# Tuning a nanobody against a fungal REM-1 domain

The target is the REM-1 domain of a protein kinase C-like protein from Cochliobolus heterostrophus: KYDTPHLGPRIQLMLTQLEFKLSVEKQYKDGIEKMVRLYQMEGDRKSKQDAEAKRIESNQKIQLLKHSLKRYEDLHVD

The starting binder is a nanobody (VHH): ELQLVESGGGLVQAGGSLTVSCAASGRTISGYALGWSRQAPGKERELVAGISGRGTTLYADSVKGRFTISRDNAKNTLYLQMNSLKPEDTAMYYCAAMGLIKLRSGETKLDFYWGQGTQVTVSG

Folding the sequences together gives this model.
Amino acid sequence: KYDTPHLGPRIQLMLTQLEFKLSVEKQYKDGIEKMVRLYQMEGDRKSKQDAEAKRIESNQKIQLLKHSLKRYEDLHVD
Amino acid sequence: ELQLVESGGGLVQAGGSLTVSCAASGRTISGYALGWSRQAPGKERELVAGISGRGTTLYADSVKGRFTISRDNAKNTLYLQMNSLKPEDTAMYYCAAMGLIKLRSGETKLDFYWGQGTQVTVSG
């Protein structure tokens, strides 16, 4: 197999974009975790449940971003 | 839209104290949970402290007993008092505001803002 130089820079751009999106979503996850812990300490079951639903959504987005990142990383090595 | 600006960072000697502030504008912080996170070079951002709209606080184990989070809703400002500082506390410190908003549709929206950070450097 051969390396295609113009594909390398495009793959690196996508990797950079995906890493940025992943970083942002991890910040969302950190904030949601704080809210879940605070609502649990206060005994606010409804707010905790709403925050937990957002935590699940954020984890799913993180997993999708990680899979996309791996796909672009793998495109580089064959 | 809620905008957050951190200030008060600087260089401080180990064992010293420093207060960082987060001024909010555009909207009141009332009803938001607020928090501080930090990020040192080459490391992931980590939780430092949080405070709910009702005043309930939480702290990372690494800062318990040394750091105090507080909020002043009338001044629209969040604070972090840092005592007994260690070189390991060196990081960019970020404030955040987090809320859950119920839309007319019945859906719940995450409302989340964070600032650009203020640098705290603890020497020696």

The site is helical. Target Y28, G31, I32, M35, L38 and Y39 form a largely nonpolar strip, bordered by charged K26, K34, R37, E42 and K54. Numbering is sequential along each chain and follows no antibody scheme.

All structures and binding effects here are computed, and none is measured. Each step makes substitutions in the baseline, the best binder design so far.

## I to V at position 101

Binder I101, in CDR3, has no consistent contact with the target. Is the valine variant expected to bind worse?

No, about equally, so the baseline stays. V101 finds no partner either, which probably explains why losing a methyl group matters little.

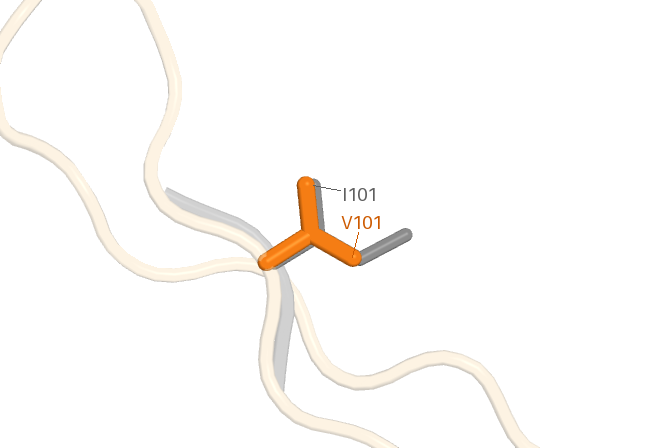
I to V at position 101, with the old side chain gray and the new one orange; target residues, blue in close-ups, are too distant to appear. In every panel, a dashed line is a polar contact in that particular model; the discussion ignores those that don't recur across predictions.

## A to I at position 33, L to D at 58, K to E at 109

Binder A33 (CDR1) grazes target M35 and L38, L58 (CDR2) rests on target R37 and L38, and K109 (CDR3) brushes target K54. Is there any binding benefit from these substitutions?

Yes, a large predicted benefit, and all three enter the baseline. I33 fits against target M35, L38 and Y39. D58 forms salt bridges with target K34 and R37, as does E109 with target K54. Fuller packing and complementary charge both plausibly help, though this step cannot separate them.

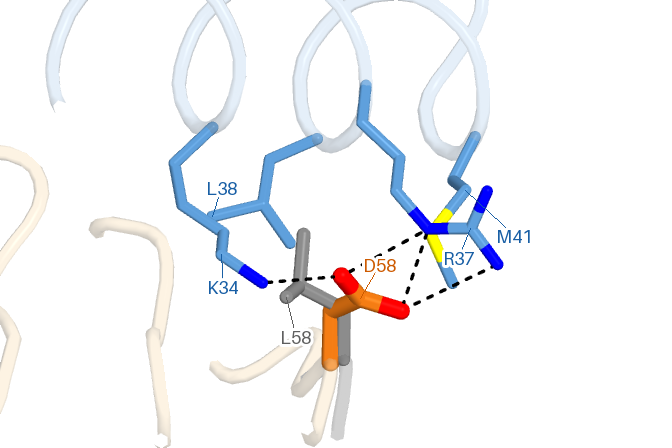
L to D at position 58, with target K34, R37, L38 and M41.

## R to K at position 54, D to L at 58, G to M at 99

Binder R54 (CDR2) lies against target E42, D58 pairs with target K34 and R37, and G99 (CDR3) skims target M35. Would you expect a stronger or weaker binder?

Probably weaker, by prediction, so the baseline holds. K54 and M99 in the binder make much the same contacts as their predecessors. L58 loses both salt bridges, the likeliest cost.

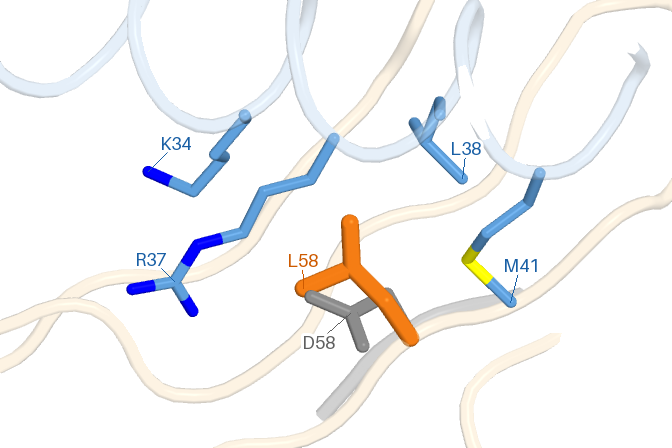
D to L at position 58, with target K34, R37, L38 and M41.

## I to F at position 33, M to S at 98, L to D at 110

Binder I33 sits against target M35, L38 and Y39. In CDR3, M98 covers target G31 and M35, and L110 meets target Y28, I32 and K54. Is this variant predicted to bind worse?

Yes, far worse, and it is dropped. It cannot be placed reliably on the target, so its contacts are unknown. A bulky ring, a shorter side chain and a charge facing nonpolar residues could each disrupt packing.

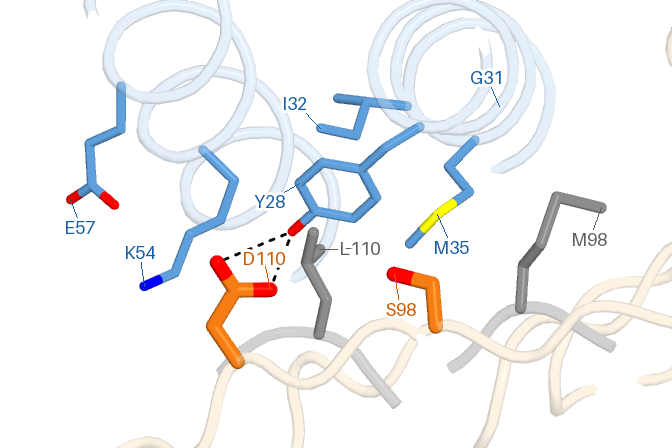
L to D at position 110 and M to S at 98, with target Y28, G31, I32, M35 and K54.

## G to R at position 99

Binder G99 only just reaches target M35. Does arginine bring any binding benefit?

Yes, a slight predicted one, and R99 joins the baseline. It too only skims M35, and the salt bridge from binder E109 to target K54 disappears. The contacts do not explain the gain.

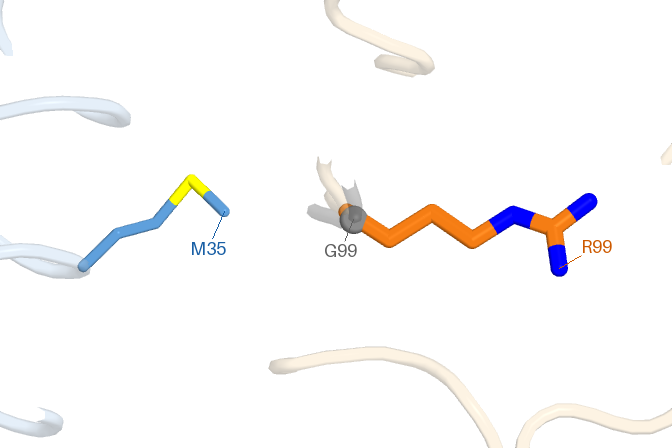
G to R at position 99, with target M35.

## I to M at position 33

Binder I33 nestles among target M35, L38 and Y39. With methionine there, would you expect stronger or weaker binding?

Weaker is the prediction, so I33 stays. M33 keeps target M35 and L38 but trades Y39 for K34. Branched isoleucine may fit this patch better than a long, flexible chain.

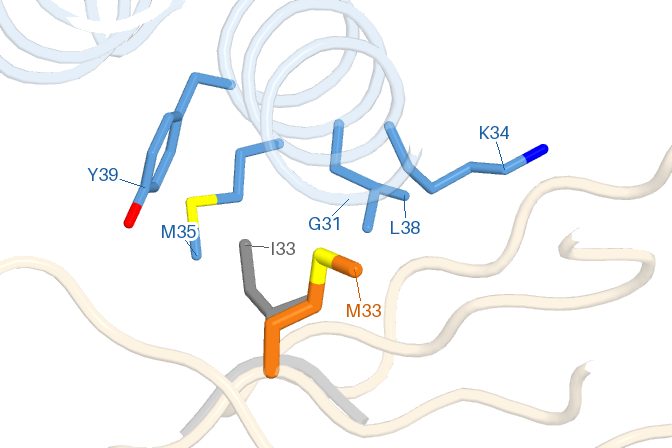
I to M at position 33, with target K34, M35, L38 and Y39.

## T to Y at position 57, D to Q at 58, M to Q at 98

Binder T57 (CDR2) grazes target L38 and M41, D58 bridges to target K34 and R37, and M98 covers target G31 and M35. Should we expect this variant to bind worse?

Yes, it is predicted to, and the baseline stands. Y57 remains peripheral. Q58 hydrogen-bonds to the backbone of target K34, while Q98 does so to target K34 and the G31 backbone. These neutral bonds may not repay the lost salt bridges.

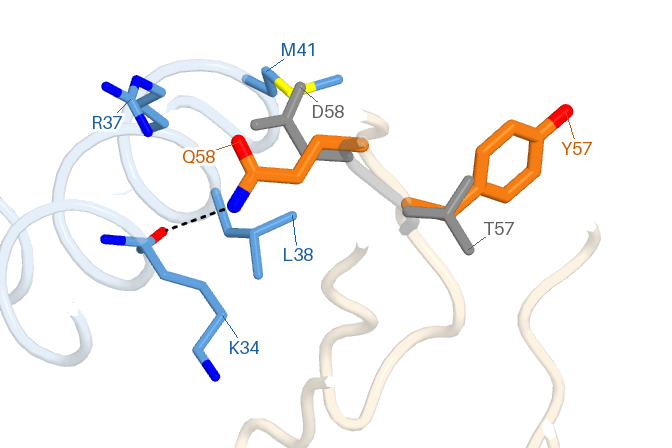
D to Q at position 58 and T to Y at 57, with target K34, R37, L38 and M41.

## E to K at position 109

In this baseline, binder E109 merely brushes target K54. Is there any binding benefit from reversing its charge?

Neither benefit nor harm is predicted, so E109 remains. K109 is just as marginal a contact, which suggests that charge here counts for little.

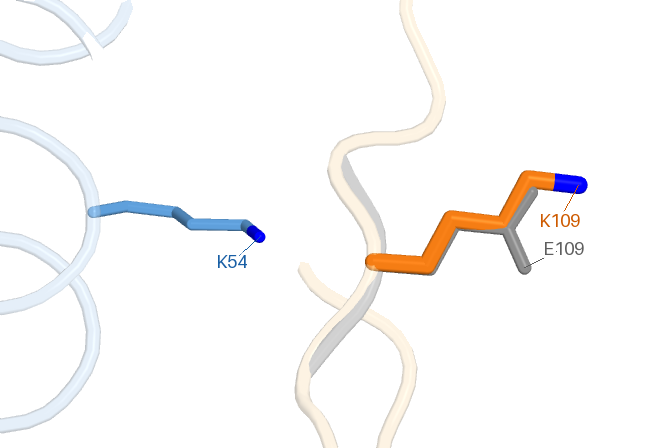
E to K at position 109, with target K54.

## I to A at position 33, R to G at 99, L to A at 103

Binder I33 contacts target M35, L38 and Y39, R99 skims target M35, and L103 (CDR3) has no lasting partner. Would you predict a stronger or weaker binder from smaller residues?

Much weaker, and the baseline is unchanged. A33 hardly reaches target M35 and L38 and misses Y39, while contacts at the other two positions stay as they were. Lost packing at 33 is the likeliest cause, though it is not isolated.

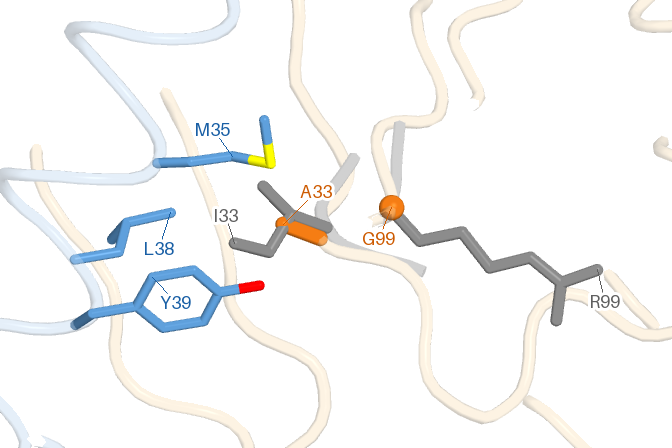
I to A at position 33 and R to G at 99, with target M35, L38 and Y39.

## M to W at position 98

Binder M98 lies over target G31 and M35. Is the tryptophan variant expected to bind worse?

No, slightly better, and W98 is carried forward. It keeps both contacts, adds target K34 and hydrogen-bonds to the G31 backbone. Having no side chain, that glycine probably leaves room for the broad ring.

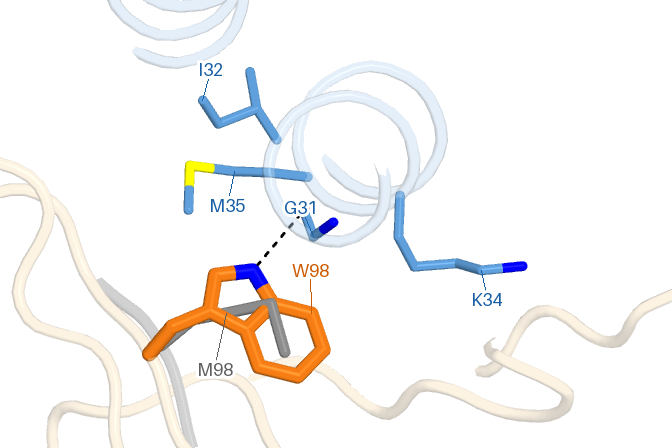
M to W at position 98, with target G31, I32, K34 and M35.

## D to L at position 58

Binder D58 forms salt bridges with target K34 and R37 and also touches L38 and M41. Does leucine offer any binding benefit?

None. It is a large predicted liability, so D58 stays. L58 still rests on target R37 and L38 but cannot pair with a charge. This lone substitution is the clearest evidence that the salt bridges matter.

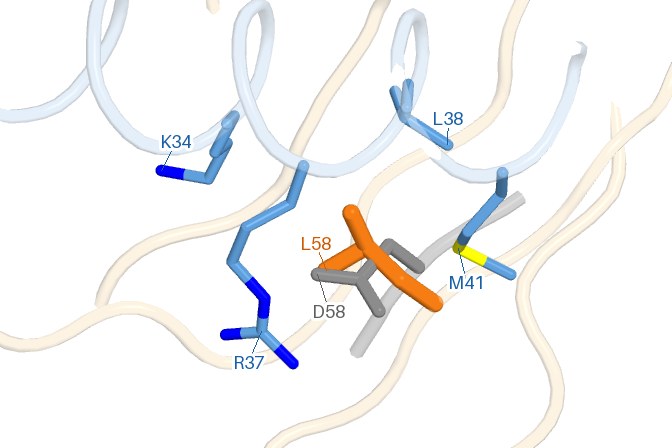
D to L at position 58, with target K34, R37, L38 and M41.

## G to Q at position 50, R to T at 54, E to W at 109

Binder G50 (CDR2) grazes target K34 and L38, R54 leans on target E42, and E109 brushes target K54. Would you expect the result to bind more strongly or more weakly?

Far more weakly, as modelled, and it is set aside. Q50 presses against target K34 and L38 and hydrogen-bonds to the K34 backbone. T54 hydrogen-bonds to target E42, and W109 stays peripheral. Binder framework residues E44, R45 and L47 lose contacts, so Q50 may be shifting the nanobody, though the other substitutions could contribute.

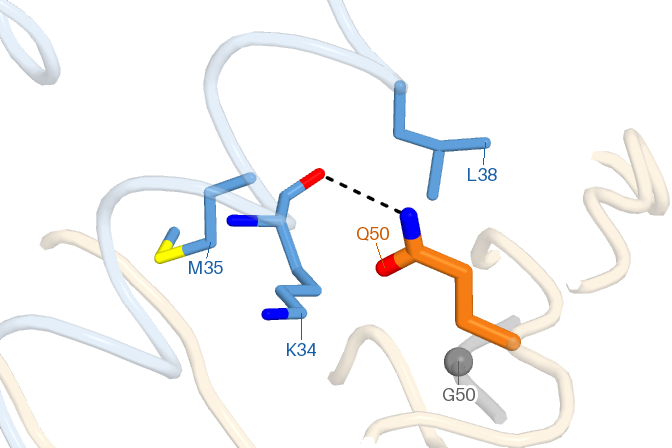
G to Q at position 50, with target K34, M35 and L38.

## S to Y at position 52

Binder S52, in CDR2, hydrogen-bonds to target E42. Is the tyrosine variant predicted to bind worse?

Yes, far worse, so S52 is kept. Y52 lies against target L38, Y39 and E42, but the hydrogen bond is gone, and binder R54, T56 and D58 each lose some packing. The ring probably crowds a spot suited to a small polar residue.

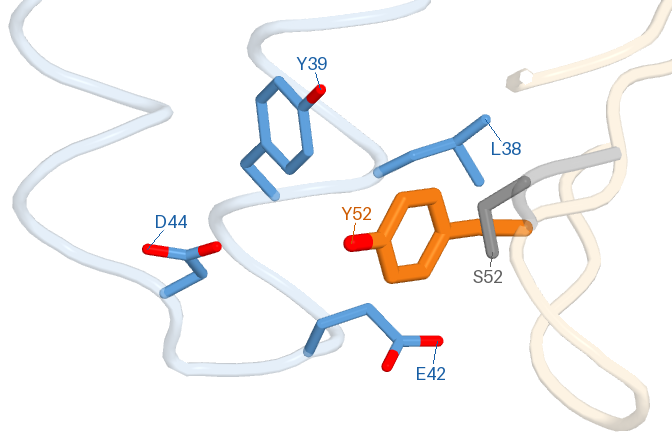
S to Y at position 52, with target L38, Y39, E42 and D44.

## D to L at position 58, W to M at 98, L to D at 103

Binder D58 pairs with target K34 and R37, W98 covers target G31, K34 and M35, and L103 has no regular contact. Is there any binding benefit from this combination?

None. It is a predicted liability, and the baseline holds. L58 gives up the salt bridges, M98 keeps the packing without the backbone hydrogen bond, and D103 stays out of contact. The single substitutions point to position 58 as the likely main cost.

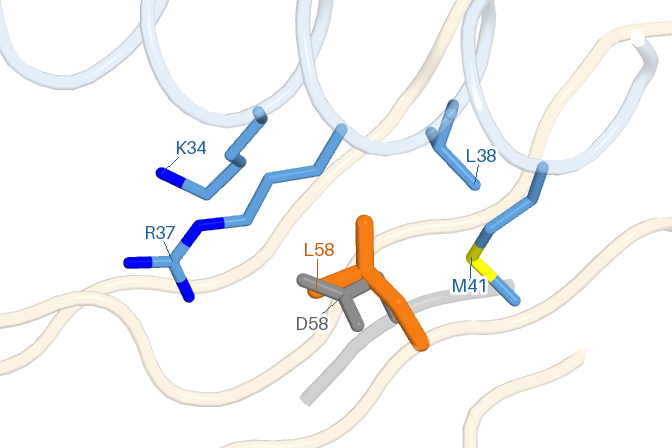
D to L at position 58, with target K34, R37, L38 and M41.

## What this target wants from a binder

The best design carries I33, D58, W98, R99 and E109, and is predicted to bind far better than the start, with a confidently modelled interface: ELQLVESGGGLVQAGGSLTVSCAASGRTISGYILGWSRQAPGKERELVAGISGRGTTDYADSVKGRFTISRDNAKNTLYLQMNSLKPEDTAMYYCAAWRLIKLRSGETELDFYWGQGTQVTVSG

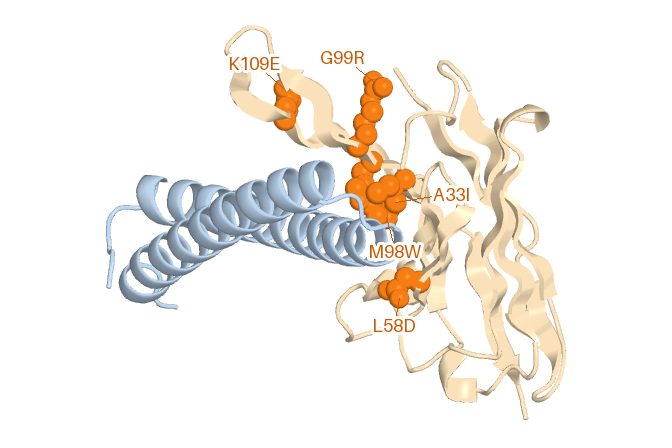
The final complex, with the target pale blue, the binder pale orange and side chains that differ from the start as orange spheres.

The predictions most clearly favor aspartate at binder position 58, facing target K34 and R37; isoleucine at 33, against target M35, L38 and Y39; and a small hydrogen-bonding serine at 52, beside target E42. They slightly favor tryptophan at 98, over target G31, and arginine at 99. Binder L100, L110, F112 and W114 supply further nonpolar contact, though none is varied alone, while positions 101 and 109 appear tolerant.

The predictions argue against removing the charge at 58, reshaping the side chain at 33 or adding bulk at 52. Enlarging binder G50 and making 98 or 110 polar also look risky, but that evidence comes only from combined substitutions.